Designing a minibinder against an RloB-like protein

The starting design is an 81-residue minibinder that wraps around an RloB-like protein from Catellatospora coxensis. A calculation, not an experiment, lies behind every structure and outcome described here.

Target: MRRDDYDAAWAVCDVDSFSVTDAARVAREEGVALVWSNPCFEVWLTMHFDNCTAYVEDARRAEALLKRCLPHWDKANLRFGDFRNGVFEAARRAERLGPDPDNNPSSGVWRIIQAIKSTDADDFAQ

Starting design: DALLRALRAALRAALRAEPFVDEDGSFRVVDASGRPPRGPLREINQYFLDARRALDPRPLKARIKVIPLGSLTDVARRYSQ

A model of the two together, with the target as the first chain:
């Protein structure tokens, strides 16, 4: 399965009512690291601006929190420039919140950010 | 379980897909079907491409594929057949 065209694969998923444990097992069997955002990716985006520590009921609430921080944001027009200055703080906030997928809110996307960064600057030590 | 079979099919398709590569061929972001993503998944895909370029514009030593799935309900809907 593995070829020279990739060395690591990450899947990014929102938490819903289906079995997280079984999904993680399937991903592992296929050689894919699965990270979750509870309840959805917008929590990860909100963490670029705010601690995002209070319980987040659903995706609609997550979107409302993000729009409070970034009023012009919409799902069809994501601009990384709005998030660039907050990406490392988002990673620290997500890590401190505890593990995806069980914690609400939580996001494991910080592991992908670390993977992107450490591939060139930190060969082995981390 | 039909959902787990759909998830496995989605992951396999994404892993085997012809590359949607960045300009140097070292970073790949695809949707669950293994093609350049559309709709909301396209925006998540673009986030990771832009993050890669902003955080480290140099070619990666390791090639990383990122697969935005949405939710498992979405995966099941797309791969229910």
């Amino acid at each position: 399965m593995r070829r020279d065209d990739y060395d690591a694969a990450w899947a990014v998923c929102d938490v819903d009512s289906f079995s997280v444990t079984d999904a993680a097992r399937v991903a592992r069997e296929e050689g894919v690291a699965l990270v979750w955002s509870n309840p959805c990716f917008e929590v990860w985006l909100t963490m670029h601006f705010d601690n995002c520590t209070a319980y987040v009921e659903d995706a609609r609430r997550a979107e409302a929190l993000l729009k409070r921080c970034l009023p012009h944001w919409d799902k069809a027009n994501l601009r990384f420039g709005d998030f660039r200055n907050g990406v490392f703080e988002a990673a620290r906030r997500a890590e401190r919140l505890g593990p995806d997928p069980d914690n609400n809110p939580s996001s494991g996307v910080w592991r992908i950010i670390q993977a992107i960064k450490s591939t060139d600057a930190d060969d082995f030590a981390q | 379980d039909a959902l787990l079979r759909a998830l496995r099919a989605a992951l396999r398709a994404a892993l085997r897909a012809e590359p949607f590569v960045d300009e140097d061929g070292s970073f790949r972001v695809v949707d669950a079907s293994g093609r350049p993503p559309r709709g909301p998944l396209r925006e998540i895909n673009q986030y990771f491409l832009d993050a890669r370029r902003a955080l480290d514009p140099r070619p990666l030593k390791a090639r990383i594929k990122v697969i935005p799935l949405g939710s498992l309900t979405d995966v099941a809907r797309r791969y229910s057949q």

The binder's first helix lies along target residues 22 to 30. Its second helix faces a largely nonpolar surface around target F41, F80 and I116. Its second strand pairs with the target strand running from A8 to V12, and its third helix begins beside target D16. Each design mutates the reference, the best binder so far, and is compared with it.

1. Binder L15, in the first helix, touches target Y6 and V32, while E43, in the second, touches target A76, N77 and L78. What do L15V and E43M do? Result: Predicted affinity is about the same, and the reference stays. The shorter valine only grazes target V32, while methionine meets target F41, W73 and L78. The loss and gain may offset each other.

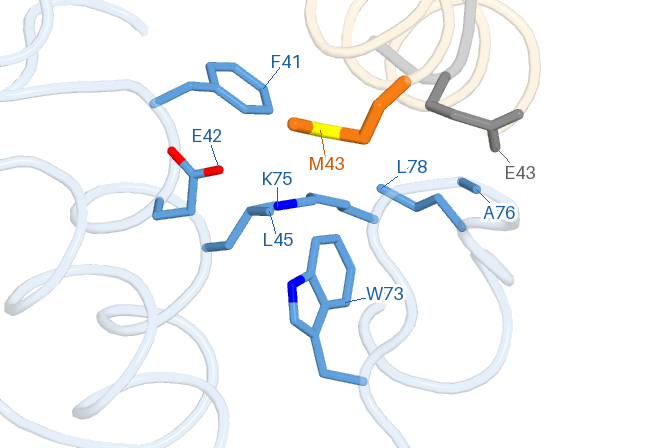
E43M near target F41, W73 and L78, with the old side chain gray, the new one orange and target residues blue. Each close-up shows one of several predicted models, with close polar atoms joined by dashes; the text counts only contacts that most of the models share.

2. Binder loop residue L60 grazes target I116, and strand residue K65 rests on target Y6 and A9. How do L60N and K65R fare? Result: The calculation has no real preference. Asparagine finds no lasting contact. Arginine loses target Y6 but keeps the backbone hydrogen bonds to target A8 and W10, which probably matter more.

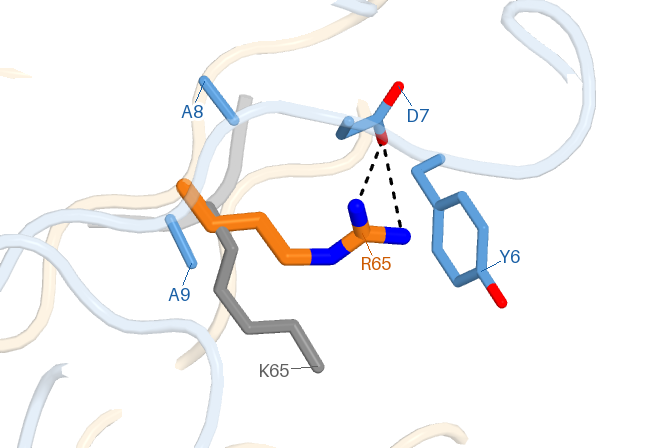
K65R beside target Y6, A8 and A9.

3. What if K65L removes that strand residue's charge, while A2E changes a first-helix position with no lasting target contact? Result: Predicted affinity holds steady. Binder E2 stays clear, and leucine reproduces the lysine's contacts, suggesting that a positive charge is not required here.

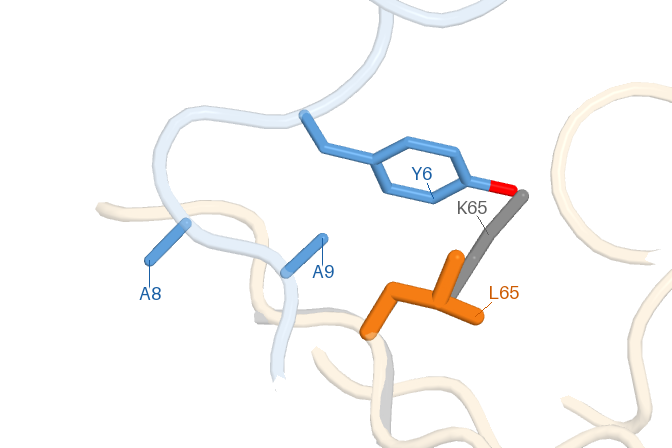
K65L with target Y6, A8 and A9.

4. In the binder's second helix, I44 touches target F41 and A51 touches target F80. What follows from I44A and A51D? Result: The design is expected to be a weaker binder and is set aside. Both contacts persist, but alanine offers less nonpolar surface and aspartate puts a charge against an aromatic ring. Either could be responsible.

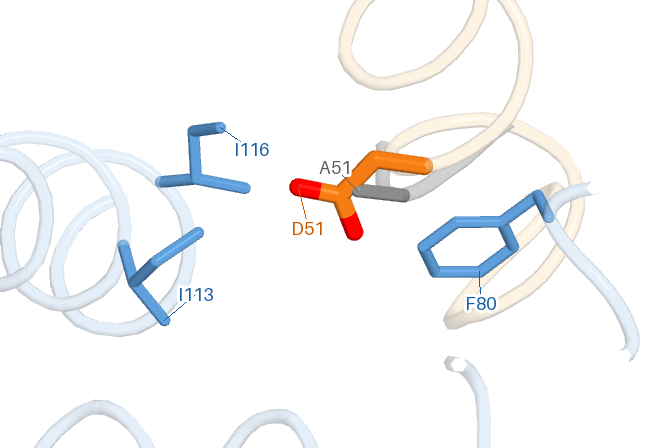
A51D near target F80, I113 and I116.

5. Binder R63, just before the second strand, contacts target residues 4 to 8, and V66, within it, touches target I112. What is the effect of R63F and V66A? Result: Predicted affinity falls. Phenylalanine keeps backbone bonds to target D7 and A8 but loses D4, D5 and Y6, and alanine no longer reaches target I112. Arginine plausibly suits this acidic loop better, though the shrunken side chain at 66 may share the blame.

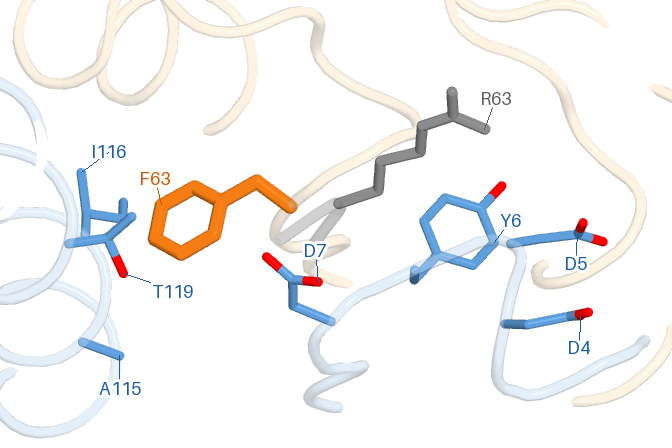
R63F alongside target D4, D5, Y6 and D7.

6. Binder D50 and A54, in the second helix, both lean on target F80. How does a design with D50F and A54E compare? Result: Predicted affinity is essentially unchanged. Both still touch target F80, and glutamate adds a salt bridge to target R84. Binder E43 meanwhile loses its hydrogen bond to the target L78 backbone, perhaps cancelling any gain.

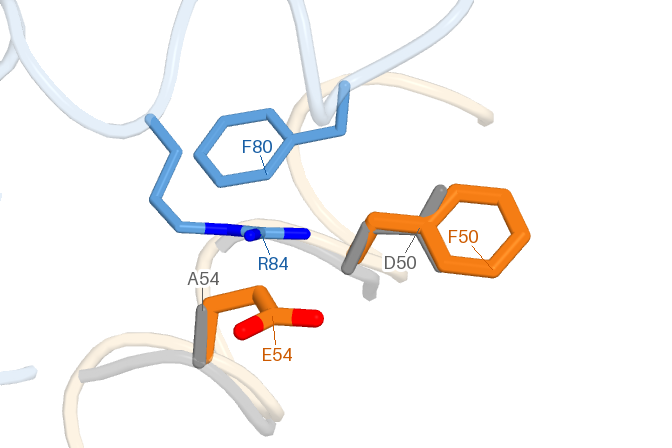
D50F and A54E with target F80 and R84.

7. On the same binder helix, Y47 sits among target F41, W44, L45, H48, L78 and F80, hydrogen bonding to W44 and H48. Binder F48 touches target V12, F41, V109 and I112. What do Y47L and F48Y do? Result: The calculation disfavors them. Leucine retains only target F80, and the new tyrosine touches only target V87. Leucine cannot replace the hydrogen bonds, and a hydroxyl may fit poorly in the nonpolar site at 48.

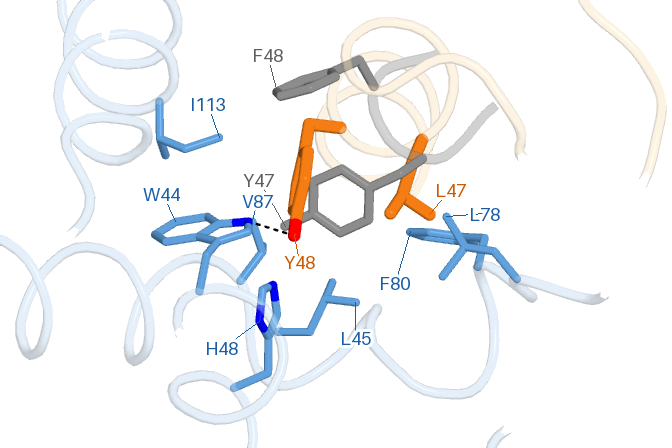
Y47L and F48Y among target W44, H48, F80 and V87.

8. Two binder loop residues change: R58, with no lasting target contact, and L69, which touches target A11 and bonds to the V12 backbone. What comes of R58S and L69F? Result: Predicted affinity stays level. Serine makes no contact either. Phenylalanine keeps the leucine's contacts and adds target C13, so there seems to be room for a ring, without a clear reward.

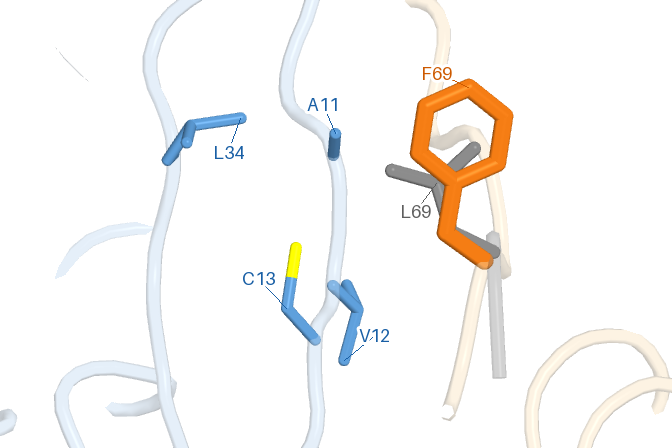
L69F next to target A11, V12 and C13.

9. Binder L55, late in the second helix, touches target F88, I113 and I116. What happens when L55W accompanies Y47M, at the tyrosine bonded to target W44 and H48? Result: Predicted affinity is lower. Methionine touches target W44 and F83 without either hydrogen bond, and tryptophan trades the two target isoleucines for K117. Both sites appear to fit less well.

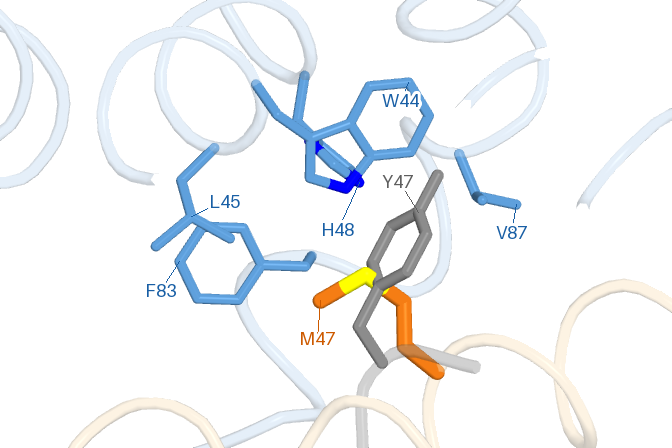
Y47M near target W44, H48 and F83, with the old binder laid onto the new pose.

10. Binder L11, in the first helix, touches target A27 and E30. Binder I67, in the second strand, rests on target A11 and pairs with the W10 and V12 backbone. How do L11Q and I67F fare? Result: The design is expected to be a far weaker binder, and the calculation cannot place it reliably. With no contacts to inspect, a polar group at 11 and crowding at 67 are only possible explanations.

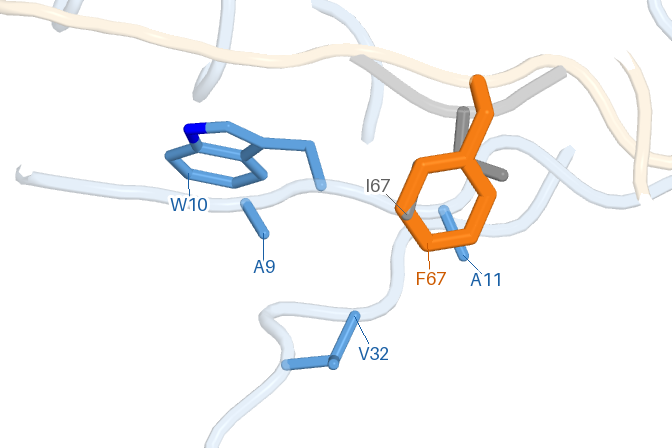
I67F near target A9, W10, A11 and V32.

11. E43A trims the binder glutamate that hydrogen bonds to the target L78 backbone, and A62R enlarges a loop residue grazing target D7. Does the prediction move? Result: Predicted affinity is much the same. Alanine still touches target L78, and arginine only brushes target D7, S118 and D123. The glutamate's hydrogen bond seems dispensable.

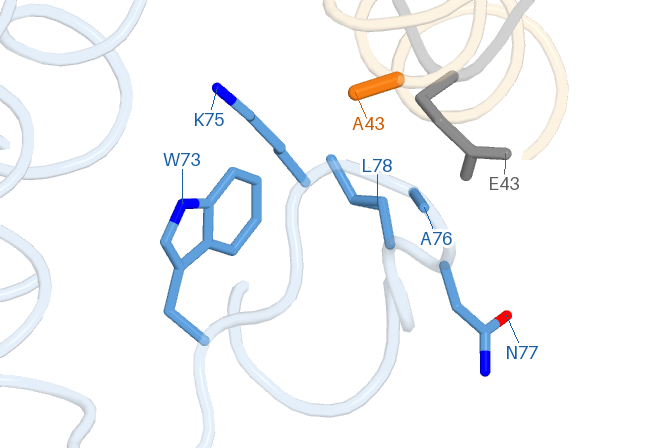
E43A by target A76, N77 and L78.

12. Binder R16, in the first helix, grazes target M1, and R28, in the first strand, hydrogen bonds to the target D5 backbone. What do the charge reversals R16E and R28E do? Result: They are neither favored nor disfavored by the calculation. Neither glutamate holds a target contact, so both arginines were probably peripheral.

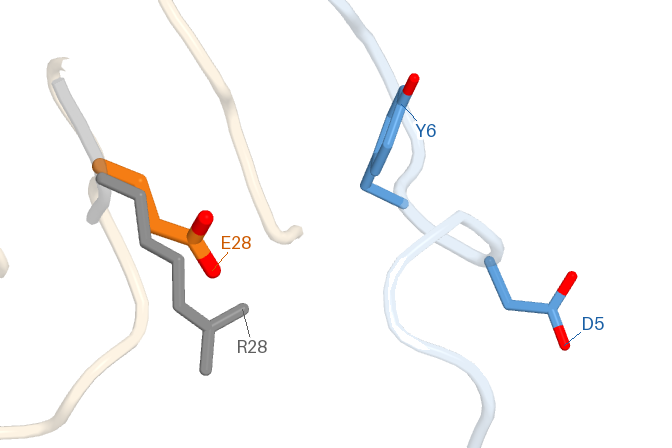
R28E near target D5 and Y6.

13. Binder E43 and Y47, a helical turn apart, both touch target L78. What if they become aliphatic, through E43L and Y47I? Result: Predicted affinity drops. Leucine gathers contacts with target L45, W73, L78, F80 and F83, but isoleucine meets only target F83 and V87, and binder F48 loses target V12 and F41. Since position 43 has tolerated other residues, the missing tyrosine is the likelier cause.

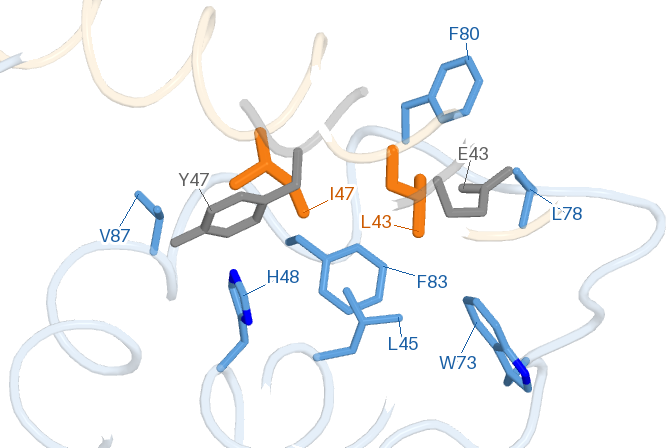
E43L and Y47I among target W73, L78, F83 and V87, with the old binder laid onto the new pose.

14. A51S alters the binder alanine against target F80, and R63E the arginine along target residues 4 to 8. What is the outcome? Result: A weaker binder is expected. Serine still touches target F80, but glutamate keeps only target Y6 and a backbone bond to D7. Repulsion from the target's aspartates is plausible, as is a cost for polarity at 51.

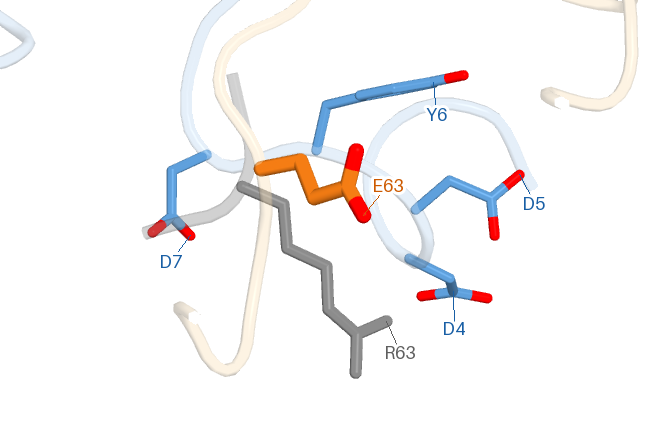
R63E beside target D4, D5, Y6 and D7.

15. Binder D56, just past the second helix, grazes target I116 and K117. What does D56V do together with E43Q, at the glutamate touching target residues 76 to 78? Result: Predicted affinity rises, and this design becomes the reference. Glutamine hydrogen bonds to target E42, valine rests on target I116 and D120, and binder R58 gains a salt bridge to D120. Removing negative charges near target acids may help, though neither mutation is tested alone.

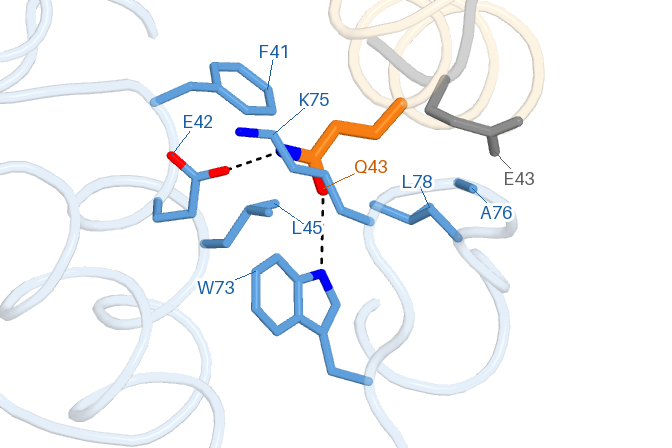
E43Q with target E42, W73 and L78.

16. Binder L4, in the first helix, touches target D22 and V26, while P68, in the second strand, grazes target V12. How do L4A and P68V compare with the new reference? Result: The design is expected to be a stronger binder, and both mutations are carried forward. Alanine only brushes target R25 and V26, and valine still only grazes V12, so the contacts do not explain the gain. Valine may simply suit a strand better than proline.

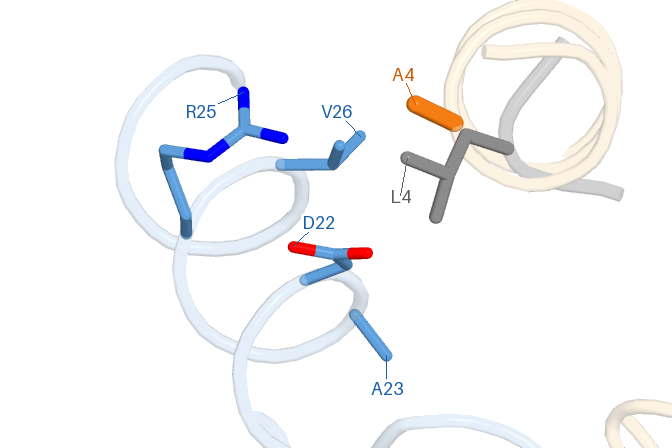
L4A near target D22, R25 and V26.

17. In the reference, binder Q46 in the second helix hydrogen bonds to the target L78 backbone, and K65 forms a salt bridge with target D5. What follows from Q46F and K65E? Result: Predicted affinity is far lower. Phenylalanine has no lasting contact, and glutamate keeps the strand pairing but loses the salt bridge. Leucine was tolerated at 65, so any harm there more likely reflects added negative charge than the missing positive one. The lost bond at 46 may also count.

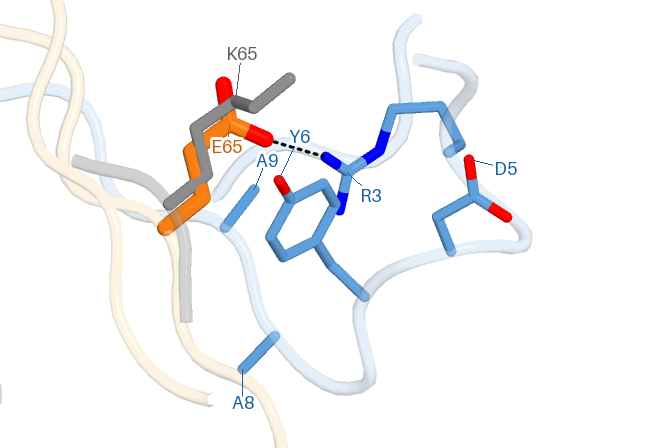
K65E near target D5, Y6, A8 and A9.

18. Binder T73, at the start of the third helix, hydrogen bonds to target D16 through backbone and side chain. What happens with T73F plus Y47K, at the tyrosine bonded to target W44 and H48? Result: The calculation strongly disfavors the pair. Phenylalanine loses target D16 entirely. Lysine bonds to target H48 but gives up F41, W44, L78 and F80, probably a poor substitute for a ring in this aromatic pocket.

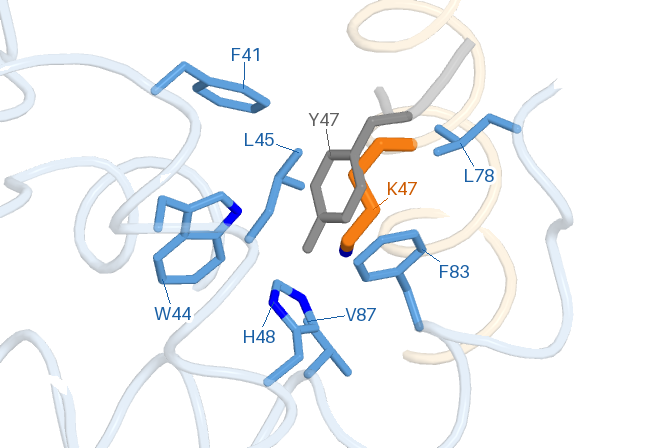
Y47K among target F41, W44, H48 and F83.

19. In the binder loop after the second helix, R58 forms a salt bridge with target D120, and L60 grazes target I116 and T119. What do R58Q and L60F do? Result: Predicted affinity barely changes, and the reference stays. Phenylalanine sits more fully on target I116 and T119, perhaps making up for the lost salt bridge.

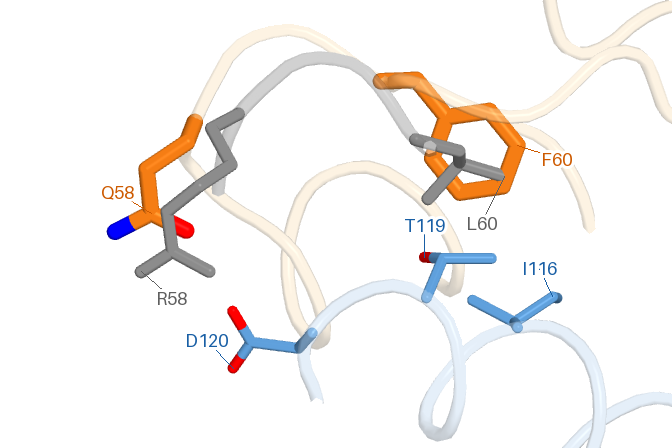
R58Q and L60F with target I116, T119 and D120.

The best overall is design 16, which carries L4A, E43Q, D56V and P68V. Its interface is modelled with confidence, and its predicted affinity is far higher than that of the starting design.

Final design: DALARALRAALRAALRAEPFVDEDGSFRVVDASGRPPRGPLRQINQYFLDARRALVPRPLKARIKVIVLGSLTDVARRYSQ

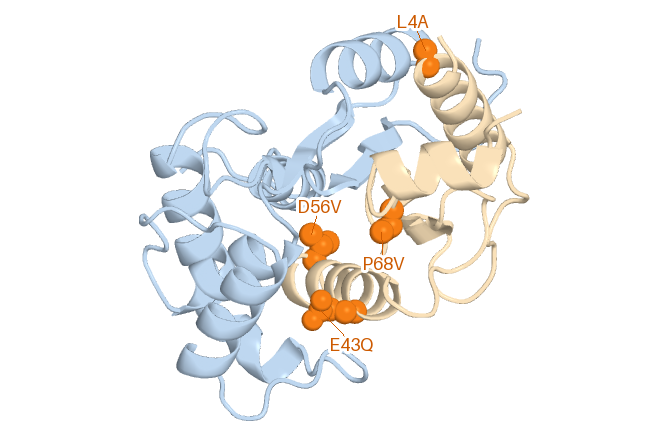
The final complex, with the target pale blue, the binder pale orange and the side chains that differ from the start as orange spheres.

Because the mutations came in pairs, lessons about single positions remain inferences. The predictions most consistently favor tyrosine at binder position 47, filling an aromatic pocket and hydrogen bonding to target W44 and H48; every design replacing it is disfavored. They also favor keeping nonpolar I44, F48, A51, L55 and V66 against the surface formed by target F41, F80, I112 and I116, with L11 and I67 at their original size and character.

Along the binder's second strand and its flanks, the predictions favor intact backbone pairing, arginine at 63 beside the target's acidic loop, and threonine at 73 for target D16. Binder glutamine 43 with valine 56 is favored, as is alanine 4 with valine 68, and glutamine 46 is worth keeping. They argue against acids at binder 51, 63 and 65 and against trading hydrogen-bonding residues at 46, 47 and 73 for nonpolar ones. Extra bulk at binder 50, 60, 62 and 69 appears tolerated but brings no clear predicted gain.